# Fitting a nanobody to an L7Ae-family protein

How do you grip a surface where greasy side chains lie right beside charged ones? Covering a leucine or valine can pay, but stripping water from a neighboring glutamate or arginine has a cost. That was the problem posed by the helices, strands and loops of our target, a ribosomal L7Ae/L30e/S12e/Gadd45 family protein from Candidatus Limadaptatus.

The target sequence: MSENEKKEMIKLLKVSPKVVGSKQVSRGISEGTIGCVIVAEDAERGLKKRLVTAATEAGLRVLTAPNMEWLGRNAGIEVGAAAVGIERAGGQDTDCTCKG

The starting binder, a 121-residue nanobody: QVQLVESGGGSVQAGGSLRLSCAASGYTSSIQLVAWFRQAPGKGDERVAVIRIKYEVTNYADSVKGRFTISQDNAKNTVYLQMNSLKPEDTALYYCASQGLFSNPNGEYNWGQGTQVTVSS

This is the structural model for those sequences.
Amino acid sequence: MSENEKKEMIKLLKVSPKVVGSKQVSRGISEGTIGCVIVAEDAERGLKKRLVTAATEAGLRVLTAPNMEWLGRNAGIEVGAAAVGIERAGGQDTDCTCKG
Amino acid sequence: QVQLVESGGGSVQAGGSLRLSCAASGYTSSIQLVAWFRQAPGKGDERVAVIRIKYEVTNYADSVKGRFTISQDNAKNTVYLQMNSLKPEDTALYYCASQGLFSNPNGEYNWGQGTQVTVSS
């Protein structure tokens, strides 16, 4: 993953309301509160495929973080995270772009 | 840059089959998603099939579900659209498009030029 891609994902994780964890992300997709799904590269394969399938059915952008430790740290927690969901903000489009 | 070239279009009678190919070149490691779109005369674009390369996750428009299959051959950097049980309403210019990891909401796809599919009754 390029340095620009890492920087953009870090900005998204830093400034956006989000949920952390596969169960919270799954629920957010089904409830329509998530605009973007981030999965860690080293997360369990079945979990990744399930989340990405749900996100694709919902028309959501999917991003892949380098690993669970990186994703957890940049999501502001002390442990690794397999997935993070970026929440929609009202009438705002949050399809994972870090547009200012 | 990523370049996409479609092939495999042509004329076929209703009930027939065609397989379209979308060959990618250039910075192909950046491709996260490939989609097939079609544009019928006088209509807007319809996204008929999607594959997420890394996860091998697919999705289809209701109009083609069960008849079309999107697949990939990573060794050839090629995505296929197998179209079975073709109907006259499938007549369109078919083109593939790709996206990388990050784009903005108004961002662009890398588009192919398209291949014509004509289905006669």
């Amino acid at each position: 993953m390029s340095e620009n891609e890492k920087k953009e994902m870090i900005k998204l994780l830093k400034v956006s309301p989000k949920v952390v964890g596969s169960k919270q992300v799954s629920r957010g997709i089904s409830e329509g509160t998530i605009g973007c799904v981030i999965v860690a590269e080293d997360a369990e394969r079945g979990l990744k495929k399930r989340l990405v399938t749900a996100a694709t059915e919902a028309g959501l952008r999917v991003l892949t973080a380098p690993n669970m430790e990186w994703l957890g740290r940049n999501a502001g927690i002390e442990v690794g995270a397999a997935a993070v969901g970026i929440e929609r903000a009202g009438g705002q489009d949050t399809d994972c772009t870090c547009k200012g | 840059q990523v370049q996409l070239v479609e092939s495999g279009g042509g004329s076929v009678q209703a009930g027939g089959s065609l397989r379209l190919s979308c060959a990618a070149s250039g910075y192909t490691s950046s491709i996260q998603l490939v989609a097939w779109f079609r544009q019928a005369p006088g209509k807007g674009d319809e996204r008929v099939a999607v594959i997420r390369i890394k996860y091998e996750v697919t999705n289809y428009a209701d109009s083609v579900k069960g008849r079309f299959t999107i697949s990939q051959d990573n060794a050839k950097n090629t995505v296929y659209l197998q179209m079975n049980s073709l109907k006259p309403e499938d007549t369109a210019l078919y083109y593939c498009a790709s996206q990388g990891l990050f784009s903005n909401p108004n961002g662009e796809y890398n588009w192919g030029q398209g291949t014509q599919v004509t289905v006669s009754s």

Every structure and binding outcome here was computed, and none was measured. Numbering runs sequentially along each chain, without an antibody scheme. A script chose the edits, always on the binder, and each mutant was compared with the parent, the best design so far.

At the outset, the binder's CDR2 loop lay against the target's V52, T56 and V62, while CDR3 reached the target's first helix and R61.

## 1. Y55->F, L101->F and F102->N

The thing to know about these edits is that they strengthened the predicted interaction. Losing the hydroxyl at 55 cost a hydrogen bond to the target's T64, but the ring settled among target valines V39, V52 and V62. The new F101 covered the target's E5, E8 and L63, much as F102 had, while N102 hydrogen-bonded to its R61. The pose shifted too, so no single edit could claim the gain. This mutant became the parent.

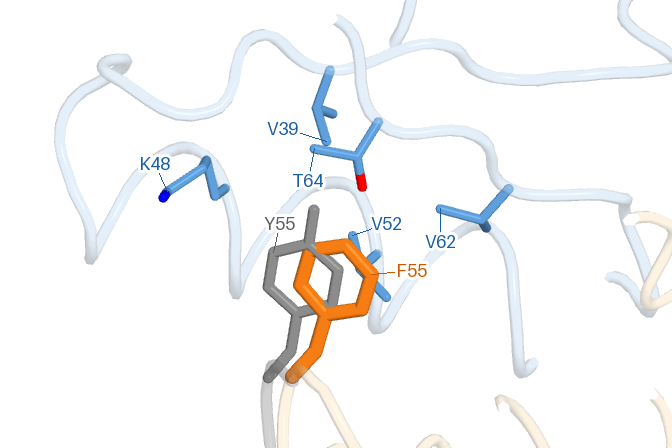
Y55->F near target V39, K48, V52, V62 and T64, with the old side chain gray, the new one orange and target residues blue. Each close-up shows one of several predicted models, with close polar atoms joined by dashes; the text follows the consensus of the predictions, so the two can differ.

## 2. R52->L, V57->A and N59->Y

The computed verdict here was strongly destabilizing for binding, with no reliable pose. In the parent, R52 had hydrogen-bonded to the target's T56 and L60 backbone, which a leucine side chain cannot do. V57 had rested on the target helix around V52 and T56, where alanine would cover less, and N59 had touched the target's E57.

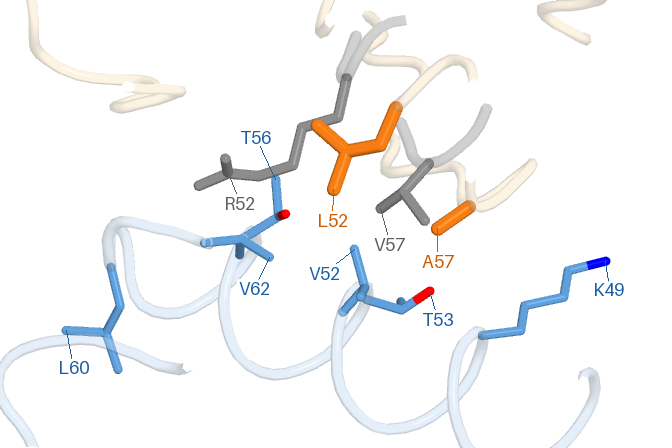
R52->L and V57->A near target V52, T53, T56, L60 and V62.

## 3. K54->M, F55->L and N59->D

These edits were expected to weaken binding greatly, and the complex could not be placed with confidence. Methionine removed the charge behind K54's salt bridge to the target's E41, and leucine took the ring from the target's valines. Aspartate may also have been unwelcome beside the target's acidic E57.

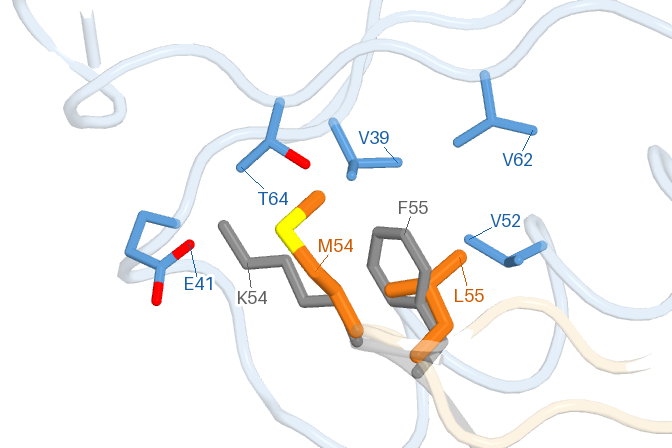
F55->L and K54->M laid onto the parent's pose, near target V39, E41, V52 and V62.

## 4. V57->I, G107->L and E108->P

The thing to know about this mutant is that predicted binding fell sharply, leaving no dependable structure. Isoleucine might have crowded the target helix where V57 had sat. Positions 107 and 108 had no steady contacts, though losing glycine and adding proline could have reshaped CDR3.

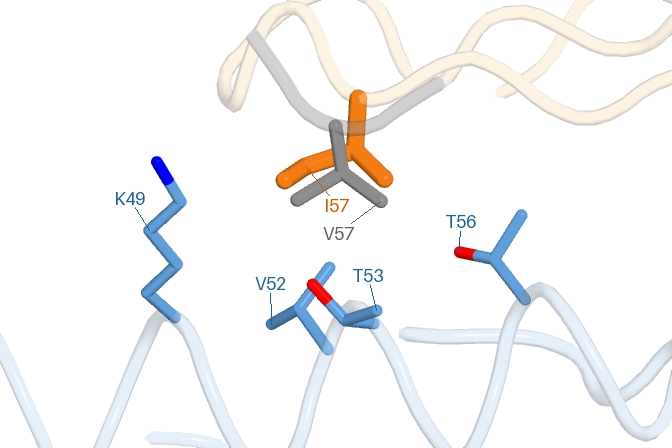
V57->I near target K49, V52, T53 and T56.

## 5. F55->N and N59->W

For this pair, the modelled verdict was heavily destabilizing, and the docking was uncertain. Asparagine offered a polar amide to the target valines that F55 had covered, probably a poor match. Tryptophan brought considerable bulk to the spot beside the target's E57.

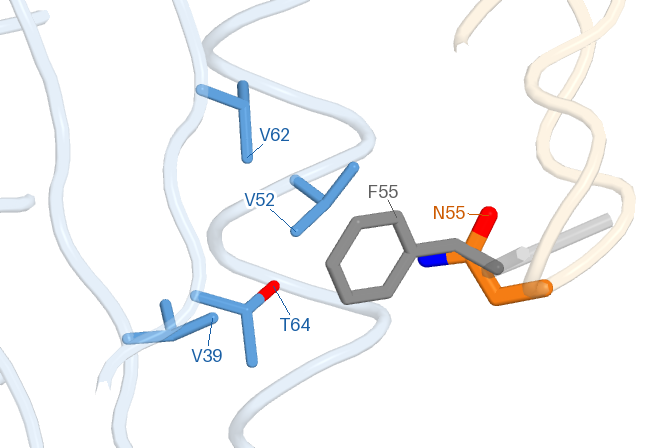
F55->N laid onto the parent's pose, near target V39, V52, V62 and T64.

## 6. R52->K and N106->E

These edits were expected to weaken binding severely, and no trustworthy pose emerged. Lysine kept the charge but perhaps could not reproduce arginine's hydrogen bonds to the target's T56 and L60. N106 had only grazed the target's G59, yet the added acid could not be ruled out as the cause.

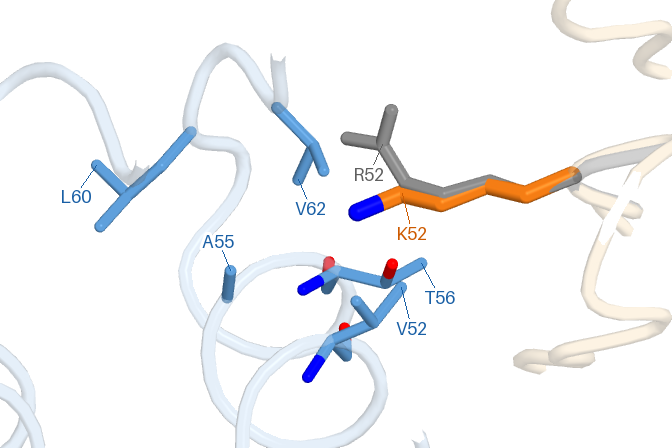
R52->K laid onto the parent's pose, near target V52, T56, L60 and V62.

## 7. R52->S, Q99->L and N102->F

The thing to know about this trio is that it greatly strengthened the predicted interaction. Serine gave up arginine's hydrogen bonds and hardly met the target. L99 lay against the target's R61, where Q99 had made no lasting contact in the parent. F102 exchanged the hydrogen bond to R61 for packing on the target's N4, E5 and E8.

The binder shifted, losing K54's salt bridge but bringing CDR1 onto the target's G59, L60 and L63. So R52 was dispensable after all, and perhaps a small residue there made room for the new fit. All three edits were carried forward.

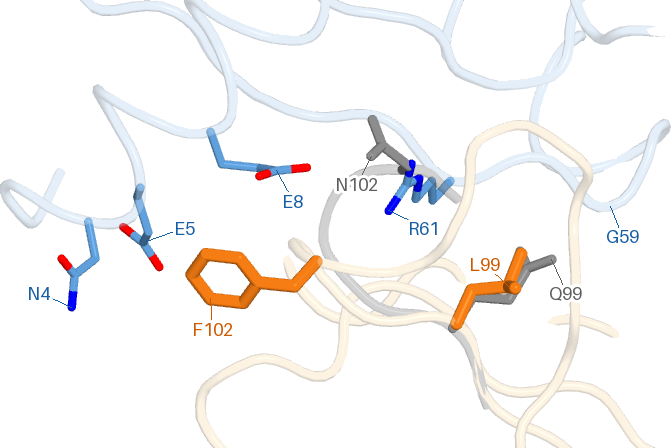
N102->F and Q99->L near target N4, E5, E8 and R61, with the old binder laid onto the new pose.

## 8. V50->Q, F101->N and N106->F

The predicted verdict was strongly destabilizing, without a credible pose. F101 had spanned the target's E5, E8, M9 and L63, a patch that asparagine was probably too small and polar to cover. The other edits disturbed V50's packing on the target's T56 and removed the amide at 106, which had hydrogen-bonded to the target's A89 backbone.

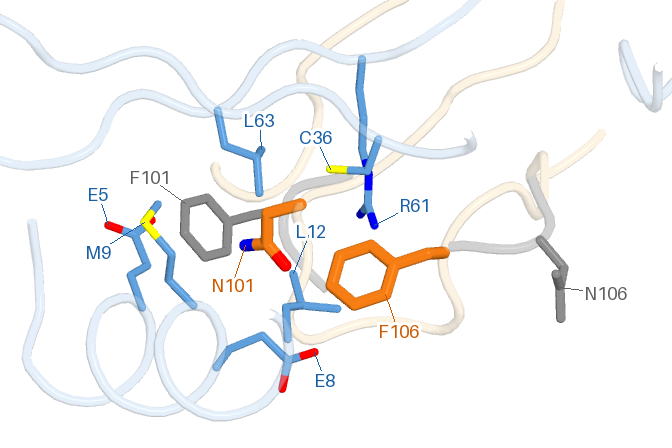
N106->F and F101->N laid onto the parent's pose, near target E5, E8, M9, R61 and L63.

## 9. L33->P, F101->L and Y109->K

These edits were expected to weaken binding. L101 kept the backbone hydrogen bond to the target's R61 but lost the ring's packing. K109 dropped tyrosine's bond to the target's G59 backbone, and position 33 moved from the target's G59–R61 stretch to its T56 and V62. The shifted pose gained a salt bridge to the target's R45, evidently not enough.

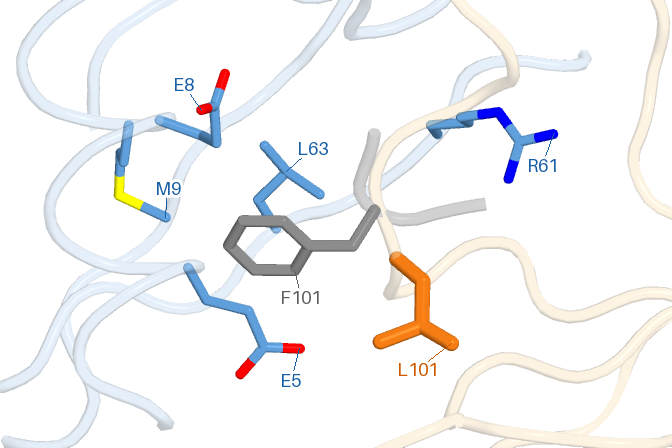
F101->L near target E5, E8, M9, R61 and L63.

## 10. F55->M and G100->I

The thing to know about this pair is that it badly weakened the predicted interaction, leaving the pose unresolved. Methionine stayed greasy but lacked the flat ring that had covered the target's V52 and V62. G100 had hydrogen-bonded through its backbone to the target's R61, an approach that branched isoleucine might have obstructed.

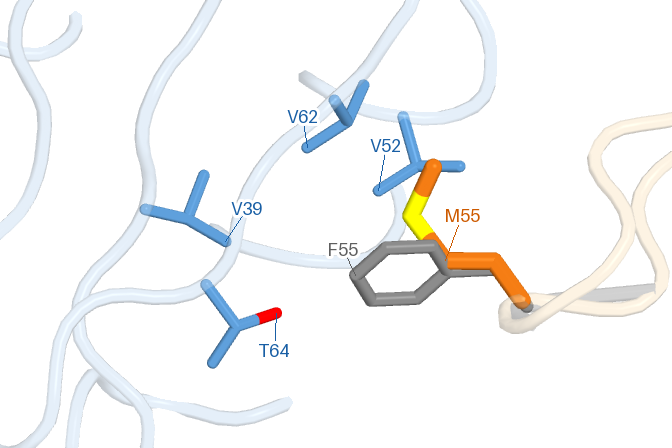
F55->M laid onto the parent's pose, near target V39, V52, V62 and T64.

## 11. L99->F, S103->T and P105->E

Here the computed verdict was severely destabilizing. F99 still lay on the target's R61, but T103 merely packed there, losing the backbone hydrogen bond. P105 had nestled against the target's L12 and I86, whereas glutamate found no stable partner, plausibly because that nonpolar patch offered its charge nothing.

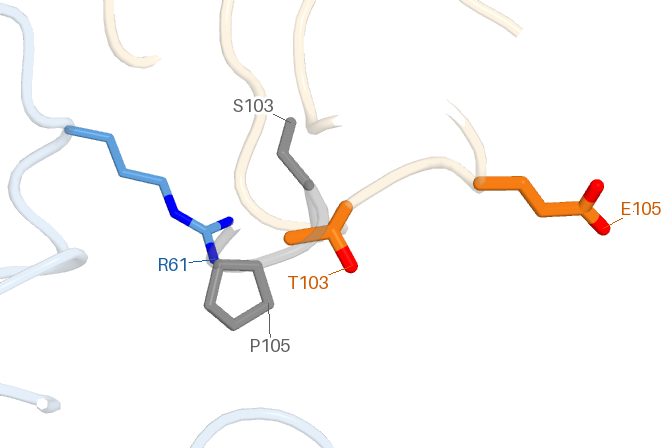
P105->E and S103->T with target R61, the old binder laid onto the new pose.

## 12. Q32->F, S52->D and G107->I

This mutant was expected to bind less well. Locally things looked fine: F32 kept glutamine's contact with the target's L63, D52 leaned more on its V52, and I107 reached its L60 and R88. But F101 lost its backbone bond to the target's R61, and F102 left the target's N4. The new packing may have come at the expense of CDR3's seating.

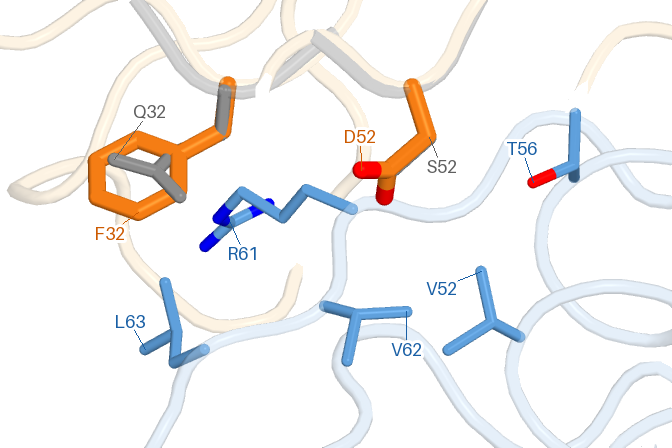
Q32->F and S52->D near target V52, T56, R61 and L63.

## 13. L99->Q, F101->L and G107->W

The thing to know about these edits is that predicted binding dropped steeply. Q99 stayed on the target's R61, but L101 lost the backbone bond to it, along with the target's E8 and M9. W107 found fresh packing around the target's C36, I86 and R88, while P105 came off I86, perhaps displaced by the large ring.

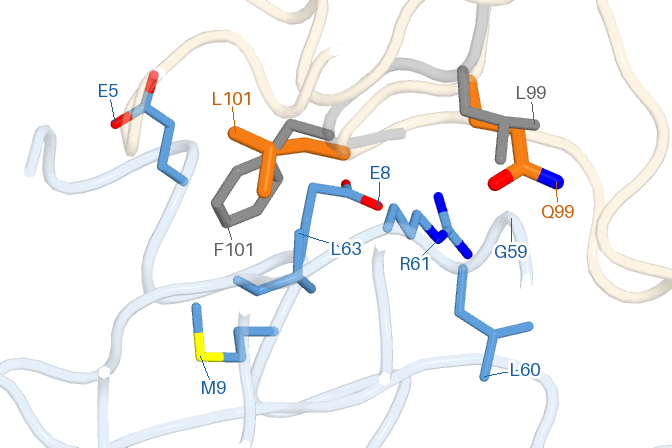
F101->L and L99->Q near target E5, E8, M9, R61 and L63.

## 14. L33->V and N104->P

The modelled verdict on this pair was stabilizing for binding. The shorter V33 kept the target's R61 but released its G59 and L60, and the binder's V50 now reached G59. P104, like the asparagine before it, only brushed R61. These contacts did not explain the gain, although proline may have steadied the loop. This mutant became the parent.

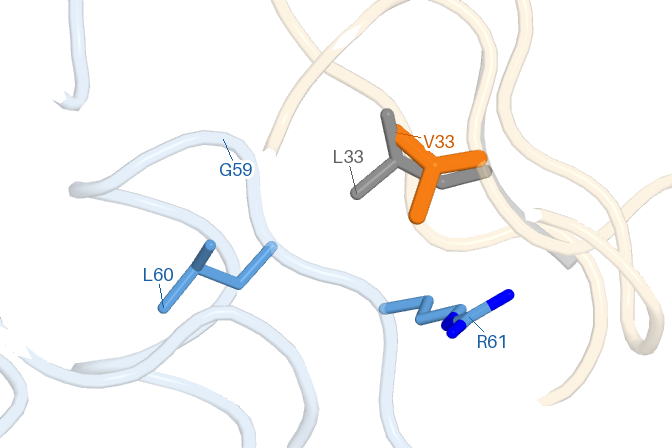
L33->V near target G59, L60 and R61.

## 15. P104->G, G107->T and Y109->T

These edits were expected to weaken binding greatly. Both threonines hydrogen-bonded to the target's D95 backbone, and G104 gained a backbone bond to its R61. However, the target's G59 lost its bond from Y109 and its packing with the binder's R47 and V50. New bonds toward the target's tail seemed a poor exchange.

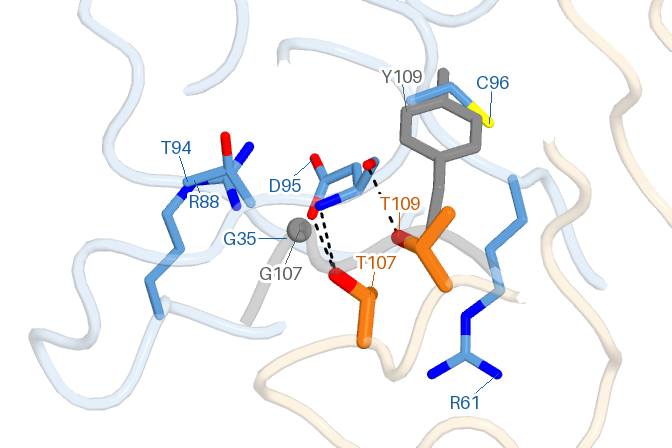
G107->T and Y109->T near target R88, T94, D95 and C96, with the old binder laid onto the new pose.

## 16. G100->R, P105->K and G107->V

The thing to know about this mutant is that its predicted binding was far weaker, with no convincing pose. Arginine put bulk and positive charge where G100 had approached the target's own R61. Lysine replaced the proline on the target's nonpolar L12 and I86, and valine may have restricted the loop at 107, which had scarcely touched the target.

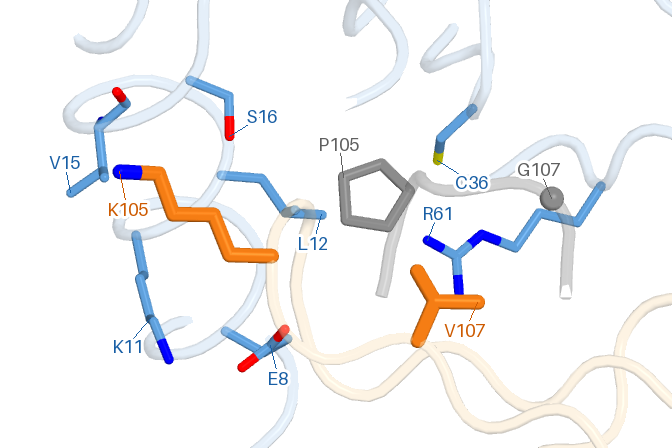
P105->K and G107->V laid onto the parent's pose, near target K11, L12, C36 and R61.

## 17. F102->Y, P105->R and Y109->P

The predicted verdict for these edits was strongly destabilizing. Y102 kept only E8 of the target helix contacts that phenylalanine had made. R105 hydrogen-bonded to the target's S16 and E87 backbone but left its L12. P109 lost the bond to the target's G59, and the binder's R47 and V50 came off that residue too. Again, added polar contacts apparently failed to compensate.

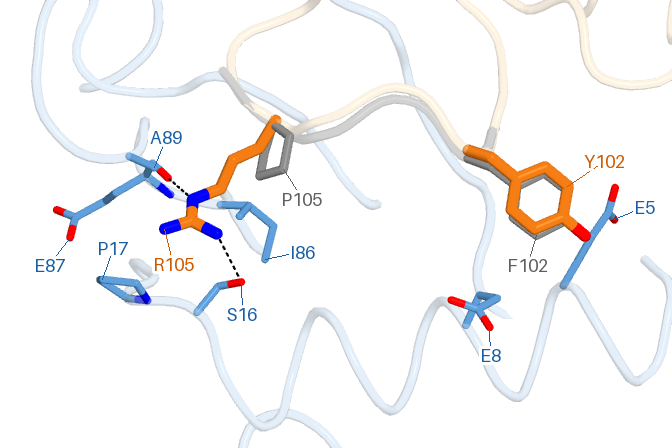
P105->R and F102->Y near target E5, E8, S16, I86 and E87.

## What this target asks of a binder

The best design was mutant 14, carrying L33->V, R52->S, Y55->F, Q99->L, L101->F and N104->P. It had a confidently modelled interface and was predicted to bind far better than the start.

Its sequence: QVQLVESGGGSVQAGGSLRLSCAASGYTSSIQVVAWFRQAPGKGDERVAVISIKFEVTNYADSVKGRFTISQDNAKNTVYLQMNSLKPEDTALYYCASLGFFSPPNGEYNWGQGTQVTVSS

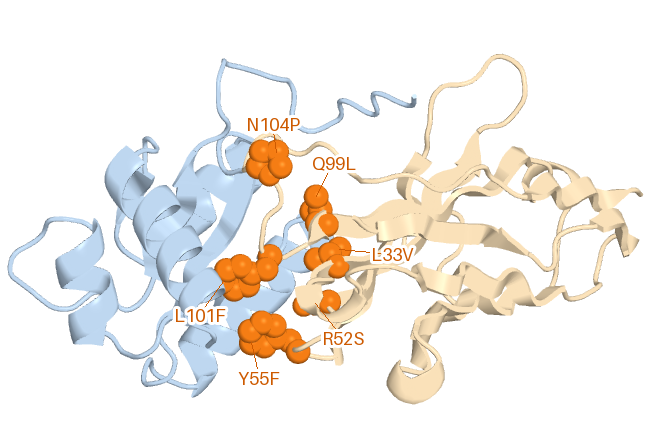
The final complex, with the target pale blue, the binder pale orange and side chains that differ from the start as orange spheres.

Because edits always came in groups, every preference for a single position is an inference. The predictions favored phenylalanines at binder positions 101 and 102 against the target's first helix, with F101 also reaching L63, and another at 55 on the target's V52 and V62. They favored compact nonpolar residues nearby: V57 on the target's V52 and T56, and P105 on its L12 and I86.

The polar needs were met largely through backbone. The binder's G100, F101 and S103 used theirs to hold the target's R61, while Y109 and framework R47 bonded to the target's backbone from E57 to G59. The favored design also had a small serine at 52, valine at 33 and proline at 104.

The predictions argued against nonaromatic residues at 55 or 101, charge at 105, side chains on the glycines at 100 and 107, and replacing N59 or Y109. Above all, they disfavored buying new contacts at the edge by giving up those around the target's first helix, G59 and R61.